# Substitutions in a Minibinder Against a Pseudanabaena DUF3143 Protein

The target was a DUF3143 domain-containing protein from an unclassified Pseudanabaena.

Target sequence: MHLPSSDTPLYNHPLPAIESWLQNQGCKQDKNNVSSWYVRRNGWEAEISMDIEEIRVRYINAIAGNKDIQRVFPYSLSRRDIEDAIFTGP

Starting sequence of the 87-residue minibinder: RREKRERLINALEKLIDEIGKEDDDKDALLDLFIEAMKAYMEVPKNGPLLRKNLFSVVEDIISGDESKDDVKRSLEWILHLVKKIKQ

A model of the two together, with the target as the first chain:
């Protein structure tokens, strides 16, 4: 699917375009929870959750002692800004 | 109140059922969409993602260019998000 320009706010993306974007980033969608995604990169992994007002990222075991880091990004941010924030990692 | 969220859920479920019918009625779909939008506007924690994707469904219904399966998938996603709203 063709994506809007990366300067487009995420809320201006059709939901299938958001799915394609996350798939292209290497994320796997939860079969039982379409708003939940998982990604593993070199040195980190995260759960990405699409909520009604914001996208939430939980970096799993990102802090010593098996503690997570959680971040939230409003859908008003551009896809580029959210992409950079999420996939740079914790 | 929970009634506003339940109105939106009910309206979305009716839309999903109507789009699944073999001989759906575009006027019926638009009436159901209008009800869903009215319910959406009263939900306290709503966001532009949900609103924008509801409008995209209307555009798909009017144009007829999108497959019914893609429209139904979008509605099911929207319903899933609405069910996550806390009161």
């Amino acid at each position: 699917m063709h994506l809007p320009s990366s300067d487009t706010p995420l809320y201006n993306h059709p939901l299938p375009a958001i799915e394609s974007w996350l798939q292209n980033q290497g994320c796997k969608q939860d079969k039982n929870n379409v708003s939940s995604w998982y990604v593993r990169r070199n040195g980190w992994e995260a759960e990405i959750s699409m909520d009604i007002e914001e996208i939430r990222v939980r970096y799993i075991n990102a802090i010593a002692g098996n503690k997570d880091i959680q971040r939230v990004f409003p859908y008003s941010l551009s896809r580029r800004d959210i992409e950079d924030a999420i996939f740079t990692g914790p | 109140r929970r009634e506003k969220r339940e109105r939106l859920i009910n309206a979305l479920e009716k839309l999903i059922d109507e789009i699944g019918k073999e001989d759906d009625d575009k006027d019926a779909l638009l009436d159901l969409f209008i009800e869903a939008m009215k319910a959406y506007m009263e939900v306290p924690k709503n966001g532009p993602l949900l609103r924008k994707n509801l409008f995209s469904v209307v555009e798909d219904i009017i144009s007829g260019d999108e497959s019914k399966d893609d429209v139904k998938r979008s509605l099911e996603w929207i319903l899933h998000l609405v069910k996550k709203i806390k009161q």

Every structure described here, and every gain, loss or lack of change, was estimated by computation rather than measured.

## Trial 1: W77F

The substitution W77F, in binder helix 4, scored about level with the starting sequence and was not kept. Phe77 lay against target Leu15, Val34, Ser35 and Met50. The starting binder could not be placed reliably on the target, so the contacts of the two rings could not be compared.

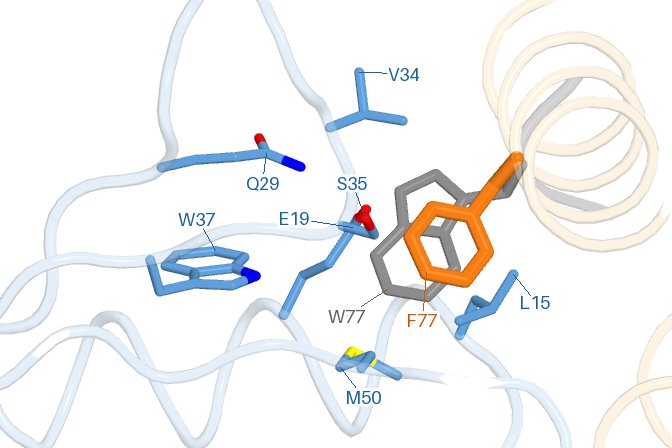
W77F near target Leu15, Val34, Ser35 and Met50, with the old side chain in gray, the new one in orange and target residues in blue. Here and below, any dashes link polar atoms that lie close in one sampled model; the description keeps to bonds found in a majority of the models.

## Trial 2: H80K

H80K, also in helix 4, was predicted to bind worse than the starting sequence. It exchanged an imidazole ring for a flexible, positively charged chain. Neither version had a dependable binding geometry, leaving the decline unexplained.

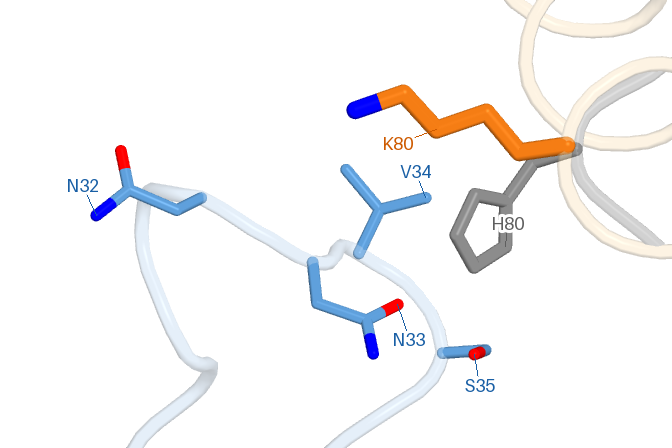
H80K with target Asn32, Asn33, Val34 and Ser35.

## Trial 3: I85V

The calculation was essentially indifferent to I85V, in the binder's C-terminal loop. Valine, still branched and hydrophobic but one carbon smaller, rested against target Ile52. That contact brought no evident advantage, and the starting design remained the parent sequence.

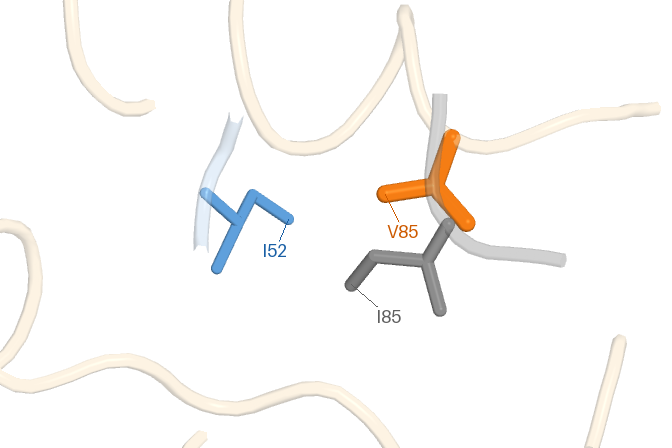
I85V beside target Ile52.

## Trial 4: S56H

With S56H in helix 3, the binder was predicted to bind far better. The serine version had no well-defined position on the target, whereas the variant docked with His56 against target Pro14. A flat imidazole can cover a proline ring in a way that a short serine cannot, which may have helped to settle the helix in place. This variant became the parent sequence.

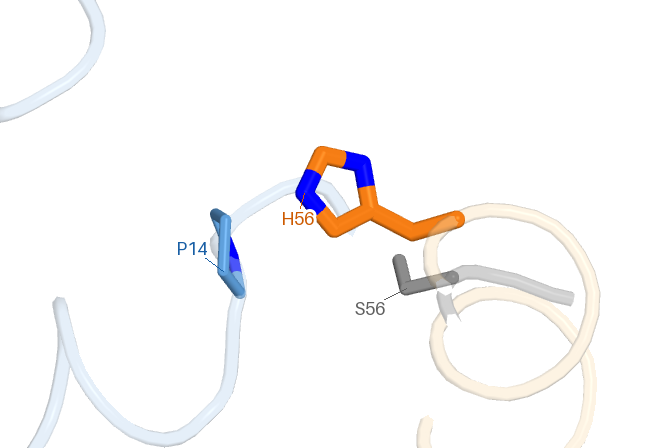
S56H beside target Pro14.

## Trial 5: N46G

N46G, in the loop before helix 3, was strongly disfavored by the calculation. Asn46 had packed against target Ile52, which glycine only grazed.

Elsewhere, binder Arg73 gained packing against target Glu19 and a hydrogen bond to target Gln29, but binder Leu49, Ser74 and Leu81 lost their respective contacts with target Tyr11, Pro16 and Leu15. Removing the side chain and loosening the loop probably let the binder shift, at a cost that the new contacts did not repay.

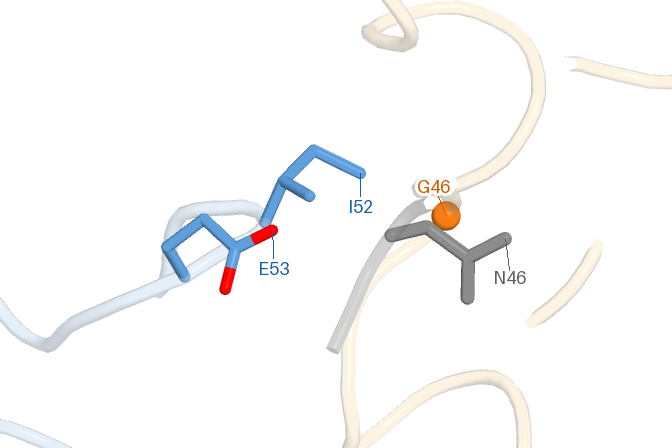
N46G with target Ile52 and Glu53.

## Trial 6: N53I

The helix 3 substitution N53I scored far below the parent sequence. Asn53 had hydrogen-bonded to the backbone of target His13 and Leu15 while packing against Pro14 and Leu15. With isoleucine, no reliable complex emerged. An amide can both donate and accept hydrogen bonds, so its replacement by a hydrocarbon probably left the target backbone without partners.

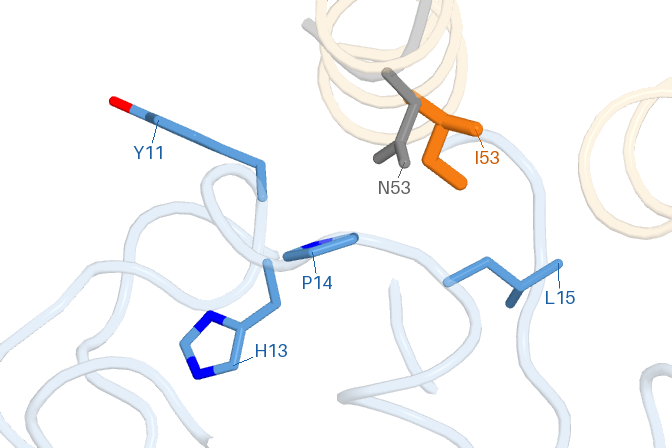
N53I with target Tyr11, His13, Pro14 and Leu15.

## Trial 7: L49I

L49I, early in helix 3, was predicted to bind much worse. Leu49 had nestled among target Tyr11, Leu15 and Tyr75, but the isoleucine variant had no settled placement. The two residues are equal in size and similarly hydrophobic, which suggested that shape mattered here: isoleucine branches closer to the backbone and may not have fitted the same space.

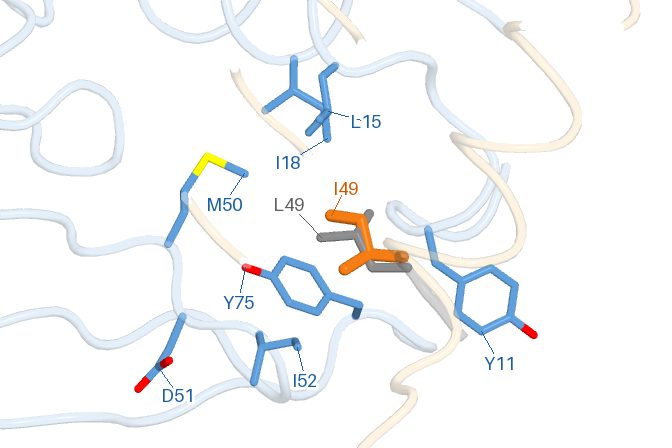
L49I with target residues including Tyr11, Leu15 and Tyr75.

## Trial 8: K84G

The calculation heavily disfavored K84G, near the end of helix 4. Lys84 had only brushed target Ser35, Met50 and Asp51, yet the docking became uncertain without it. Such light contacts did not readily explain the loss. Glycine has a low helix propensity and may have frayed this end of the helix.

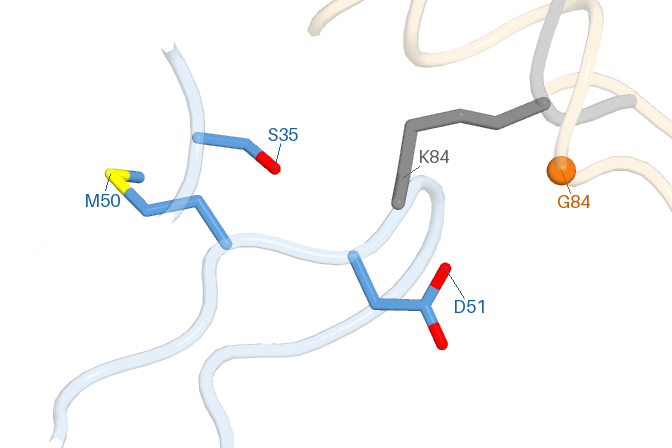
K84G with target Ser35, Met50 and Asp51.

## Trial 9: E66S

E66S, in the loop between helices 3 and 4, fell far below the parent sequence. Glu66 had made glancing contact with target Met1, and Ser66 made no persistent contact with the target. The substitution also removed a negative charge, but the contacts offered no clear reason for so large an effect.

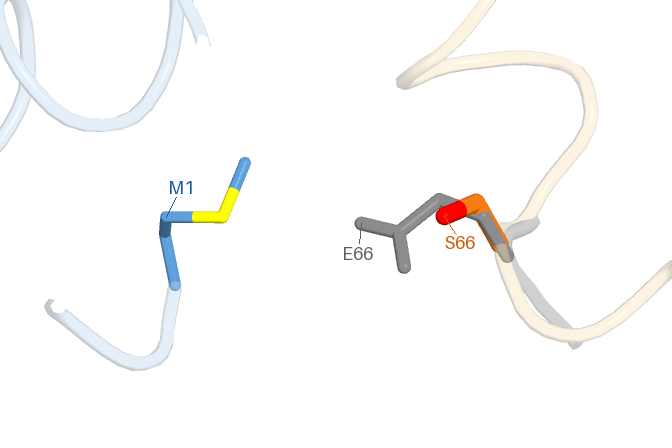
E66S and target Met1.

## Trial 10: R73E

Predicted binding was far worse after the charge reversal R73E in helix 4. Arg73 had lain against target Pro16 and formed a salt bridge with target Glu19. The variant could not be positioned with confidence, plausibly because glutamate replaced that attraction with repulsion between carboxylates. The parent sequence still carried only S56H.

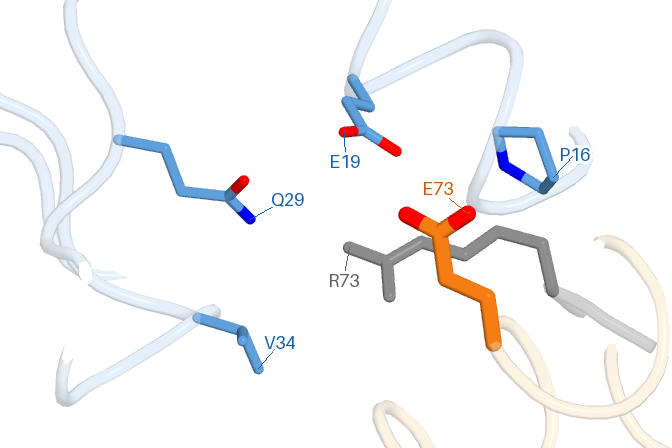
R73E with target Pro16, Glu19, Gln29 and Val34.

## Trial 11: L81F

L81F, in helix 4, scored above the parent sequence. Leu81 had contacted target Leu15 and Ile52. Phe81 kept both and also reached target Met50 and Asp51, while binder Lys84 gained a hydrogen bond to target Ser35. The broader aromatic side chain appeared to cover this largely hydrophobic patch more fully. L81F was carried forward with S56H in the new parent sequence.

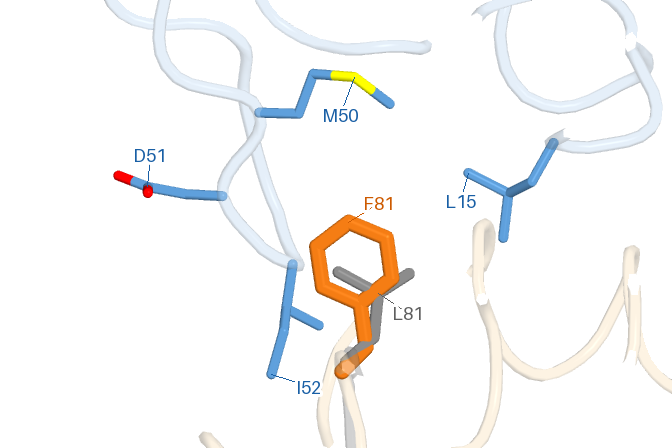
L81F with target Leu15, Met50, Asp51 and Ile52.

## Trial 12: N53F

N53F, in helix 3, was predicted to bind far worse than the new parent sequence. Asparagine had been hydrogen-bonded to the backbone of target His13 and Leu15, whereas phenylalanine gave no trustworthy arrangement. Like isoleucine, it had no polar group to offer that backbone, and added hydrophobic surface was apparently no substitute.

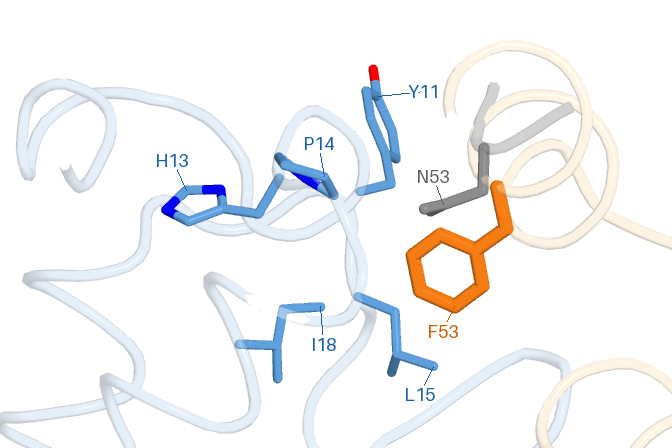
N53F with target Tyr11, His13, Pro14, Leu15 and Ile18.

## Trial 13: W77F

Made in the presence of His56 and Phe81, W77F was strongly disfavored by the calculation. From helix 4, Trp77 had spanned target Leu15, Pro16, Glu19, Val34, Ser35 and Met50 and hydrogen-bonded to Glu19. Phenylalanine, smaller and lacking the indole NH, lost the contacts with Pro16 and Glu19 but kept the rest.

Binder His80 gained a hydrogen bond to target Asn33, and binder Phe81 reached target Ser35. However, binder Lys52, Asp70 and Arg73 no longer packed against target Asn12, Met1 and Pro16, respectively. The same substitution had been neutral in trial 1, perhaps because there was then no well-formed interface to disturb. A result in one background therefore need not hold in another.

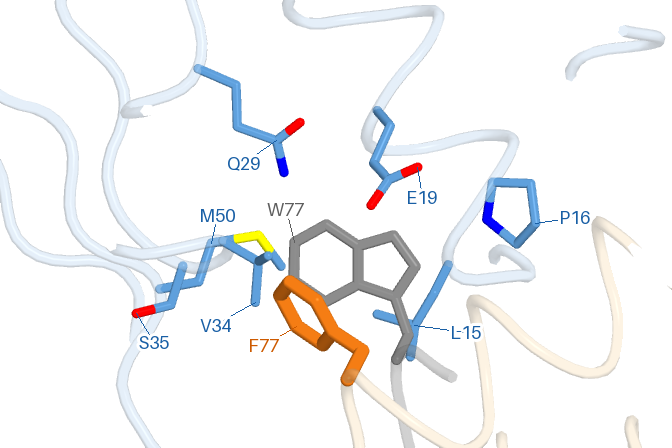
W77F with target Leu15, Pro16, Glu19, Val34, Ser35 and Met50.

## Trial 14: K52N

K52N, in helix 3, left predicted binding about unchanged. Lys52 had packed against target Tyr11 and Asn12 and hydrogen-bonded to Asn12. Asparagine gave up the packing, still bonded to Asn12 and added a hydrogen bond to the backbone of Tyr11. The trade seemed roughly even, and the parent sequence retained lysine.

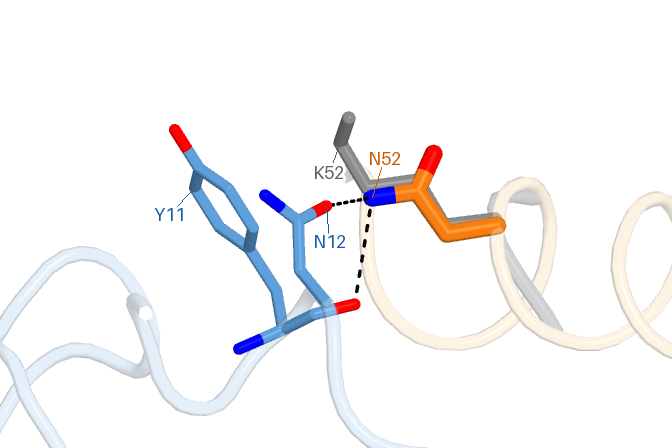
K52N beside target Tyr11 and Asn12.

## Trial 15: S74Y

The variant with S74Y in helix 4 scored far below the parent sequence. Ser74 had sat against target Pro16, and with tyrosine the binder lost its defined position. A site already in contact through so short a side chain probably had no room for a phenol ring.

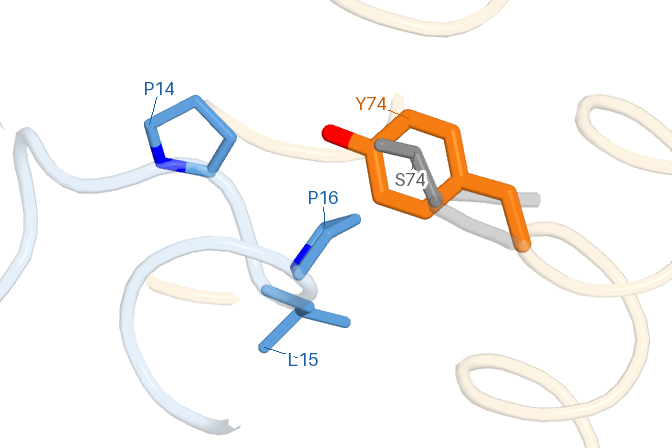
S74Y with target Pro14, Leu15 and Pro16.

## Trial 16: N53R

N53R, in helix 3, was predicted to bind much worse. No reliable complex replaced the one in which Asn53 bonded to the backbone of target His13 and Leu15. Arginine is polar, but it is much longer, and its side chain donates hydrogen bonds without accepting them. Together with N53I and N53F, this suggested that the site needed both the compact size and the bonding pattern of asparagine.

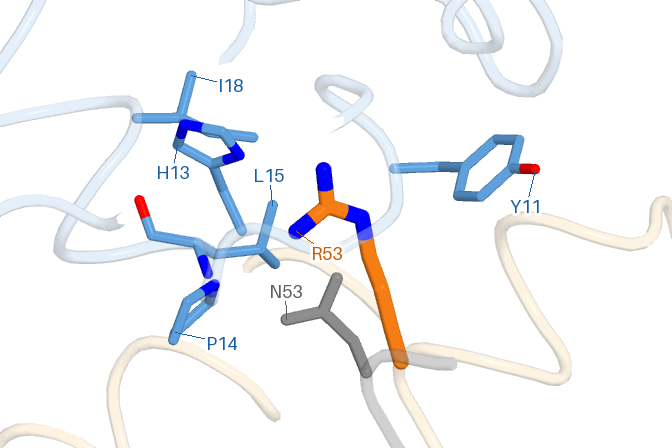
N53R with target Tyr11, His13, Pro14, Leu15 and Ile18.

## Trial 17: H80K

Repeated in the current parent sequence, H80K was heavily disfavored by the calculation. His80, in helix 4, had packed against target Val34 and Ser35 and hydrogen-bonded to Ser35, while the lysine variant could not be docked with confidence. A compact ring probably combined packing and hydrogen bonding better than a mobile charged chain, consistent with the smaller decline in trial 2.

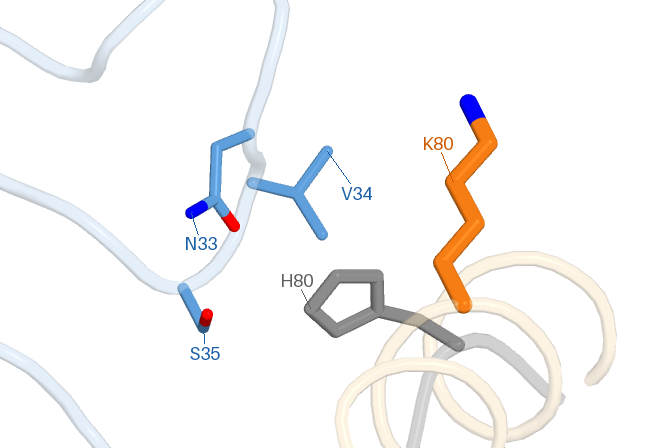
H80K with target Asn33, Val34 and Ser35.

## The final design

The best design carried S56H and L81F. It was predicted to bind far better than the starting sequence, through a confidently modelled interface formed mainly by helices 3 and 4.

Final sequence: RREKRERLINALEKLIDEIGKEDDDKDALLDLFIEAMKAYMEVPKNGPLLRKNLFHVVEDIISGDESKDDVKRSLEWILHFVKKIKQ

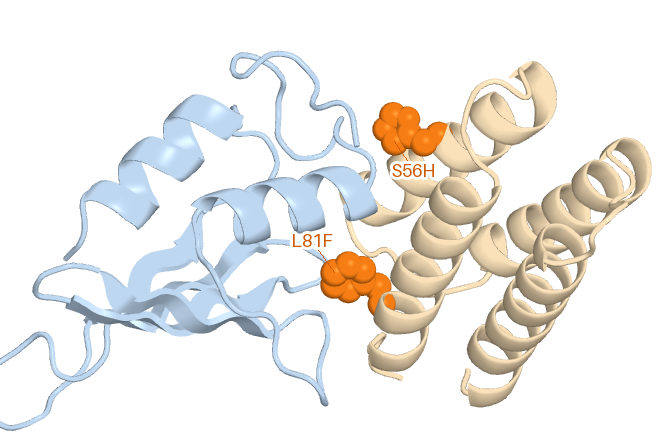
The whole final complex, with the target in pale blue, the binder in pale orange and the side chains changed by S56H and L81F as orange spheres.

## What the target wants from a binder

Along binder helix 3, the predictions favored side chains matched to the target segment from Tyr11 to Leu15. These were a leucine at position 49 among target Tyr11, Leu15 and Tyr75, an asparagine at 53 to pair with the target backbone, and a histidine at 56 against target Pro14. In the final complex, His56 also hydrogen-bonded to the backbone of target Asn12. Position 52 accepted either lysine or asparagine, both of which bonded to Asn12.

Along helix 4, the predictions favored tryptophan at 77 and phenylalanine at 81 over the hydrophobic surface around target Leu15 and Met50, with binder Arg73 and Trp77 supplying polar partners for target Glu19. They also preferred the small serine at 74 against target Pro16, and histidine at 80 against target Val34 and Ser35.

The calculations argued against hydrophobic or long side chains at binder position 53, branching near the backbone at 49, negative charge at 73, bulk at 74, lysine at 80 and, once the interface had formed, a smaller ring at 77. They also favored keeping Asn46, Glu66 and Lys84 over the smaller replacements tried, so sparse contact with the target was no assurance that a residue could be trimmed.